Mutating a minibinder against phenol hydroxylase

The target was phenol hydroxylase from Alphaproteobacteria.

Target sequence: MIDEYDPYDRTLDIPDGRNCARVMGVKRNFFVEFEFVAGDPTLTVELVLPIAAFSEFCTVNDVLMLDSTSEEAHKDYEVLCREHGIVPGRPDELLAR

Starting binder: MRIRIIVYDEKELEKMEEVLKEFEEEVKENPDEPTILVPIKGDFNDPEFAKRLLRIILSILKQ

This is the structural model for those sequences.
Amino acid sequence: MIDEYDPYDRTLDIPDGRNCARVMGVKRNFFVEFEFVAGDPTLTVELVLPIAAFSEFCTVNDVLMLDSTSEEAHKDYEVLCREHGIVPGRPDELLAR
Amino acid sequence: MRIRIIVYDEKELEKMEEVLKEFEEEVKENPDEPTILVPIKGDFNDPEFAKRLLRIILSILKQ
């Protein structure tokens, strides 16, 4: 039986040439913490942005939202978005543009 | 080597300082994984800031 869950296999629905974001959590009920992929899947950095700035950064730079690092991270992000009147981005693994 | 960029709002400096303190403690607790913390002042009244931020990120990553 083949094991379909491999936590180290991130090969990766990350398209080459796309900017991508994976939410890691929320800090101080104000900042979104996320991993940013800068066009090349091997070029990554962790960023922390205020929630409104995160929303604008993703919109302006056509950032593809990946799955959050955990269910807790995603839930915290959705709560923060609701508190600030921001529509959360959703992971779009199956509908990459 | 890990790079962590923190973009802060000048009006919310206390929140940024608290986050930086937490990250500095995490760096000390994980000596096997060196991390560079890069604080950047956000200019959220500038409609071009989001594009400029991407260029800054790319400059940091490709150096």

All structures and outcomes here were computed, and none was confirmed by experiment.

Trial 1 put tyrosine in place of the binder's Lys15 and Glu26, and arginine in place of Leu61. The takeaway: predicted binding deteriorated sharply. Lys15 had lain against target Arg28, Phe30 and Phe31, whereas tyrosine kept only Phe31. Position 26 made no lasting contact either way. Arg61 brought a charge against target Leu43 and Val45, probably a poor match for these nonpolar residues.

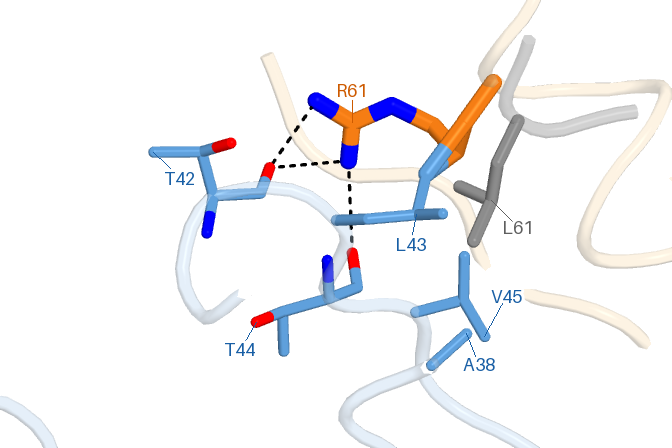
Arginine in place of Leu61 near target Leu43, Thr44 and Val45, with the old side chain gray, the new one orange and target residues blue. Dashes in these pictures mark polar contacts in a single prediction; the description keeps to bonds found in a majority of the models.

Trial 2 put tyrosine in place of Glu12, tryptophan in place of Val19 and histidine in place of Lys51. The change badly hurt predicted binding. Trp19 reached beyond target Phe31 to Arg28 and Val48, but binder Phe23 lost target Lys27 and Val48, suggesting that the large ring crowded its neighbor. His51 only grazed target Val60, where lysine had rested.

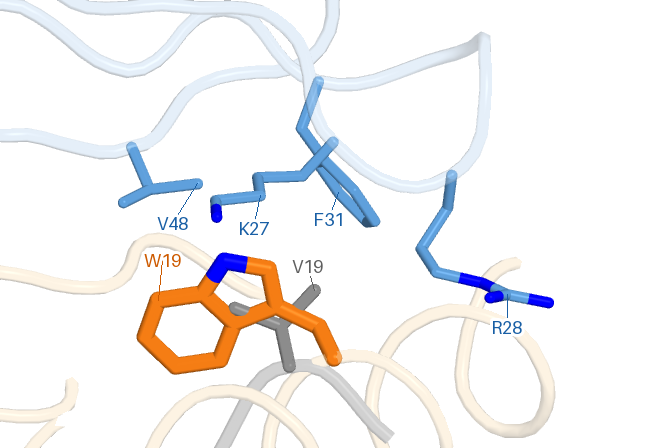
Tryptophan in place of Val19, with target Lys27, Arg28, Phe31 and Val48.

Trial 3 tested phenylalanine in place of Ile3, glutamine in place of Glu26 and glycine in place of Leu54. The modelled interface was worse than that of the current lead, still the starting design. Phe3 lacked the backbone hydrogen bond from Ile3 to target Glu46, and glycine, having no side chain, gave up leucine's packing against target Phe36 and Asn61.

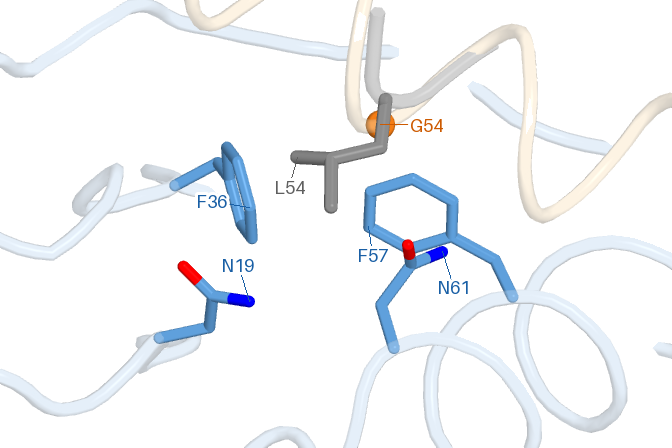
Glycine in place of Leu54, with target Phe36, Phe57 and Asn61.

In trial 4, with serine in place of Met1 and leucine in place of Lys15 and Phe44, the binder was predicted to roughly match the current lead, which was kept. Leu15 held target Phe30 and Phe31 but not Arg28, Leu44 took over the ring's contacts with target Pro50 and Ala53, and position 1 stayed out of the interface.

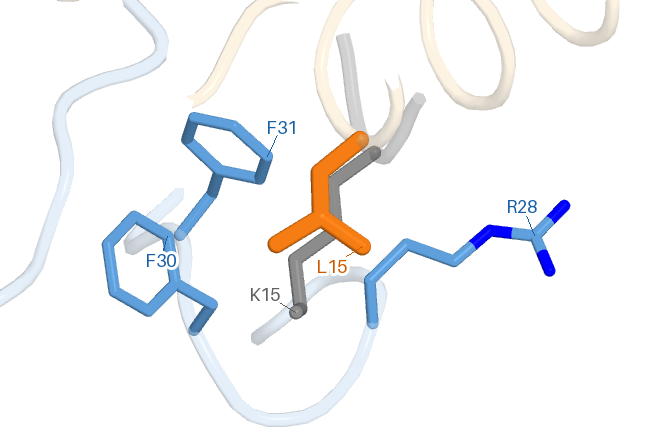
Leucine in place of Lys15, with target Arg28, Phe30 and Phe31.

When trial 5 introduced glutamine in place of Lys15, aspartate in place of Glu18 and phenylalanine in place of Leu53, computed binding was greatly weakened. Gln15 no longer touched target Arg28, and the shorter Asp18 lost the salt bridge to it. Position 53 traded target Leu49 for Leu47, while binder Phe44 slid off target Pro50, perhaps to accommodate the new ring.

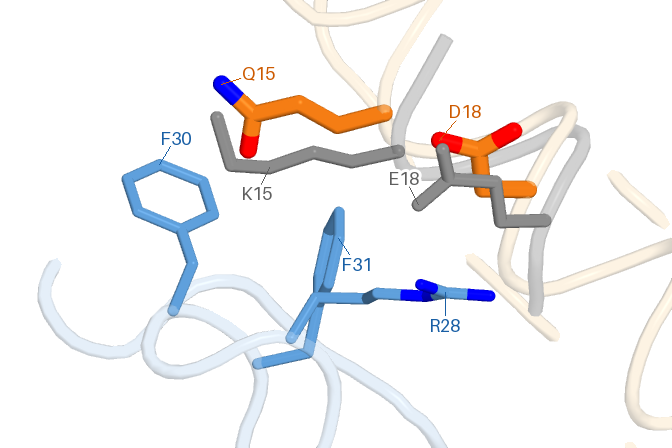
Glutamine in place of Lys15 and aspartate in place of Glu18, with target Arg28, Phe30 and Phe31.

In trial 6, isoleucine in place of Arg2, aspartate in place of Glu18 and leucine in place of Phe23 left the predicted hold on the target looser. Salt bridges disappeared from position 2 to target Glu46, from position 18 to target Arg28 and from binder Glu22 to target Lys27. Leu23 also fell short of target Val48.

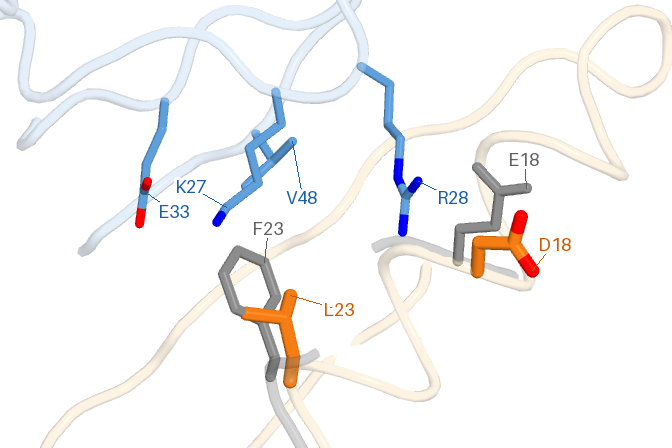
Leucine in place of Phe23 and aspartate in place of Glu18, with target Lys27, Arg28 and Val48.

Trial 7 put glutamate in place of Arg2, leucine in place of Glu18 and valine in place of Leu53. The upshot was that predicted binding deteriorated severely. The binder could not be placed reliably, so its new contacts were unknown. Repulsion between binder Glu2 and target Glu46 was one possible cause.

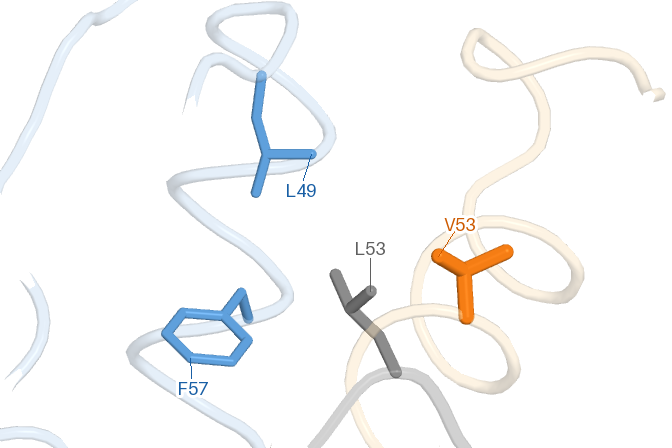
Valine in place of Leu53, with target Leu49 and Phe57.

Trial 8 put leucine in place of Ile6, proline in place of Ala50 and alanine in place of Leu61. The change helped predicted binding, and this design became the current lead. Leu6 stayed on target Val48, and Pro50 kept alanine's contacts with target Glu56, Val60 and Asn61. Ala61 only brushed target Leu43 and Val45, while binder Met16, Leu54 and Leu58 gained target Phe31, Phe57 and Ala38, respectively. The binder's second helix may have settled more snugly, though no single mutation could be credited.

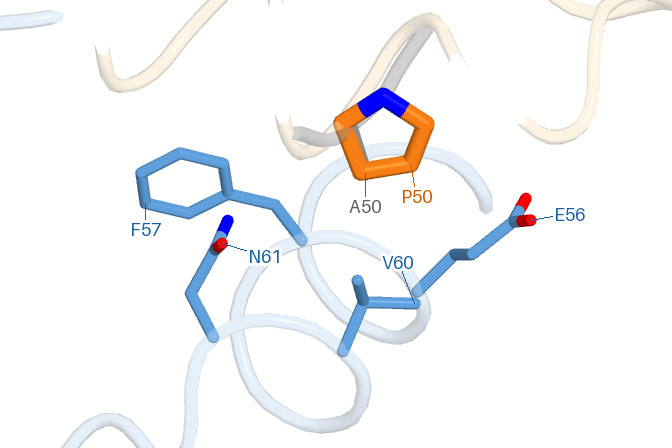
Proline in place of Ala50, with target Glu56, Val60 and Asn61.

Trial 9 tested isoleucine in place of Arg2, histidine in place of Leu6 and methionine in place of Glu22. The modelled interface was far worse than the current lead's. All three still touched the target, but the salt bridges from position 2 to target Glu46 and from position 22 to target Lys27 and Arg28 were gone. His6 also set a polar ring against nonpolar target Val48.

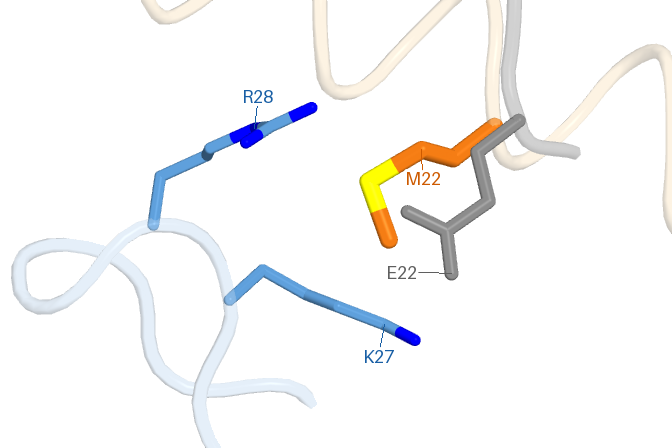
Methionine in place of Glu22, with target Lys27 and Arg28.

In trial 10, with methionine in place of Leu53, glutamine in place of Leu54 and isoleucine in place of Leu58, the binder was predicted to underperform the current lead. Positions 53 and 58 kept their partners. Gln54 gained a hydrogen bond to target Asn19 but lost target Phe57, and that bond may not have repaid the cost of placing an amide beside aromatic rings.

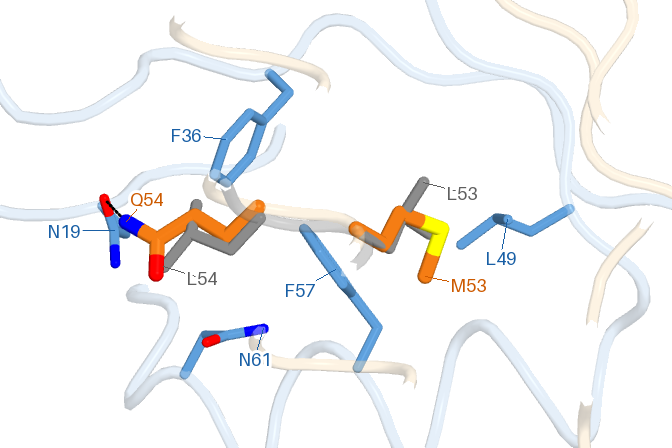
Glutamine in place of Leu54 and methionine in place of Leu53, with target Asn19, Phe36, Leu49 and Phe57.

When trial 11 introduced arginine in place of Lys15, phenylalanine in place of Ile57 and valine in place of Ala61, computed binding was much weakened. Binder Ile57 had fitted among target Phe36, Leu47 and Phe57, but its replacement met only Phe36, suggesting that a flat ring fitted poorly there. Arg15 lost target Arg28, while Val61 rested on target Leu43 and Val45.

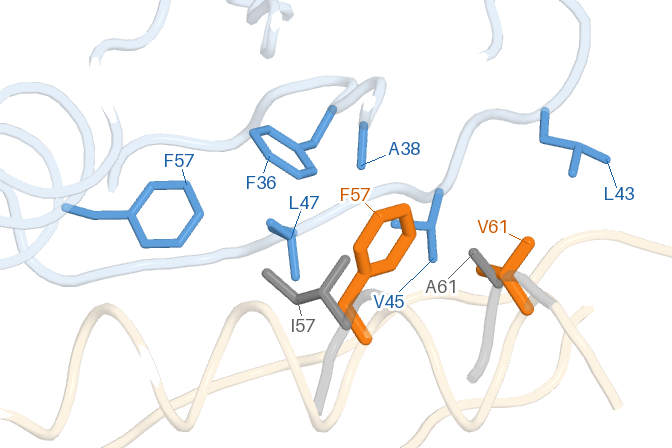
Phenylalanine in place of Ile57 and valine in place of Ala61, with target Phe36, Leu43, Val45, Leu47 and Phe57.

In trial 12, asparagine in place of Glu12, leucine in place of Lys15 and alanine in place of Met16 left the predicted hold tighter, and all three were carried forward. Ala16 largely withdrew from target Phe31 as binder Asn12 and Leu6 gained it, and Leu15 covered target Phe30 and Phe31. Binder Ile3 and Ile5 also regained target Val45, lost in trial 8. Since Leu15 had been part of the neutral trial 4, the gain may have depended on joint repacking around these rings.

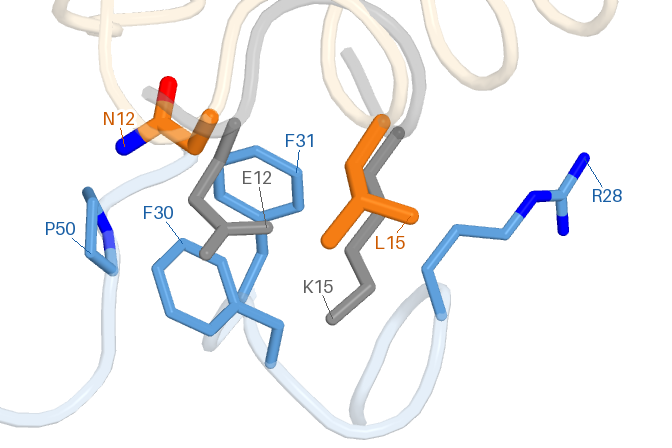
Leucine in place of Lys15 and asparagine in place of Glu12, with target Arg28, Phe30 and Phe31.

Trial 13 put leucine in place of Glu18, isoleucine in place of Ala61 and asparagine in place of Lys62. The takeaway: predicted binding held about steady, and the current lead stayed. Leu18 touched target Arg28 without a salt bridge, and Asn62 let go of target Leu43. Ile61 added target Val45, possibly offsetting those losses.

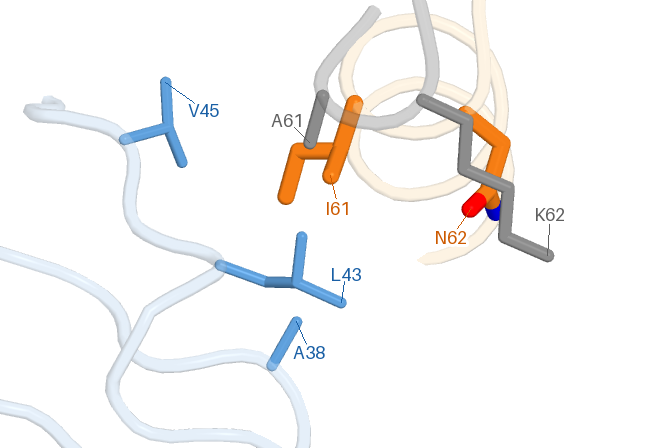
Isoleucine in place of Ala61 and asparagine in place of Lys62, with target Ala38, Leu43 and Val45.

Trial 14 put tryptophan in place of Glu18 and histidine in place of Glu26 and Ala61. The change hurt predicted binding greatly. The salt bridge from position 18 to target Arg28 vanished, as did the contacts of binder Leu58 and Lys62, but trial 13 had tolerated similar losses. His61 even gained a hydrogen bond to the backbone of target Thr44, so the contacts did not explain the drop.

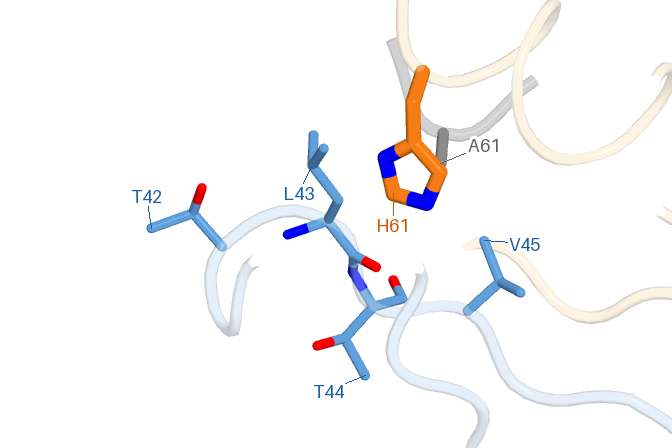
Histidine in place of Ala61 near target Leu43, Thr44 and Val45, with the old binder laid onto the new pose.

Trial 15 tested proline in place of Leu15, arginine in place of Glu26 and threonine in place of Leu54. The modelled interface was worse than the current lead's. Pro15 left target Phe30 and Phe31 and may have strained the binder's first helix. Arg26 took over binder Arg4's salt bridge to target Glu33, but sat near the like charge of target Lys27. Thr54 hydrogen-bonded to target Asn61 and lost target Phe36.

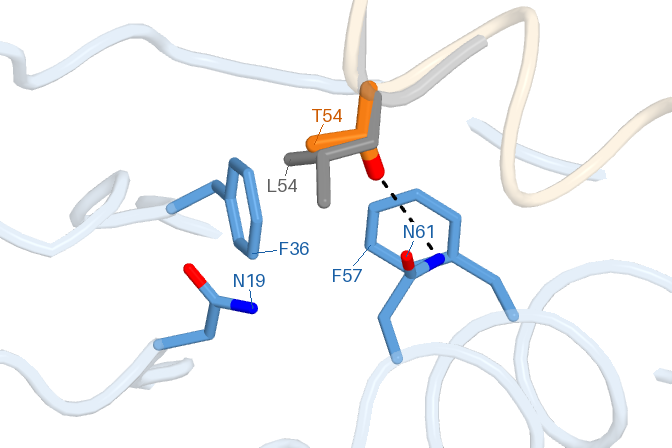
Threonine in place of Leu54, with target Phe36, Phe57 and Asn61.

In trial 16, with isoleucine in place of Arg2, glutamate in place of Arg4 and leucine in place of Ala16, the binder was predicted to fall far below the current lead. Both arginines' salt bridges were lost, and Glu4 faced target Glu33 and Glu46, probably turning attraction into repulsion. Leu16, like alanine, hardly reached target Phe31.

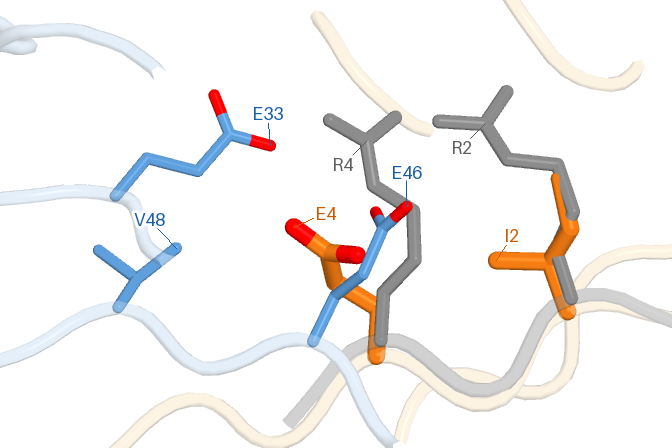
Glutamate in place of Arg4 and isoleucine in place of Arg2, with target Glu33 and Glu46.

The best design overall came from trial 12 and also carried the mutations of trial 8. Its interface was modelled confidently, and it was predicted to bind better than the starting design.

Final binder: MRIRILVYDEKNLELAEEVLKEFEEEVKENPDEPTILVPIKGDFNDPEFPKRLLRIILSIAKQ

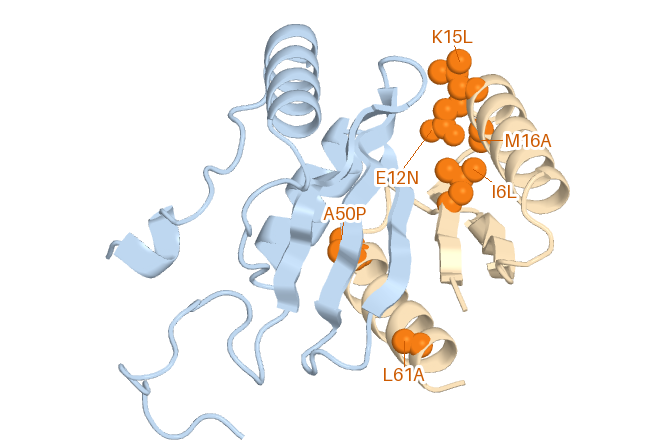
The final complex, with the target pale blue, the binder pale orange and side chains that differ from the start as orange spheres.

Because mutations always came in groups, preferences at single positions remained inferences. The predictions favored a binder strand whose Ile3, Ile5 and Val7 paired with the target backbone at Glu46 and Val48, with arginines at 2 and 4 facing the acidic patch of target Glu33 and Glu46. They favored binder Leu6, Asn12, Leu15 and Val19 around target Phe30 and Phe31, with a small residue at 16. Binder Glu22 suited target Lys27 and Arg28, and binder Phe23 spanned target Lys27 and Val48, while the salt bridge from position 18 seemed dispensable.

On the binder's second helix, the predictions favored aliphatic Leu53, Leu54 and Ile57 against the surface around target Phe36 and Phe57, accompanied by proline at 50 and alanine or isoleucine at 61. They disfavored designs that removed the strand's arginines, put glycine or a polar residue at 54, placed arginine or histidine at 61, or added aromatic bulk at 15, 18, 19, 53 or 57.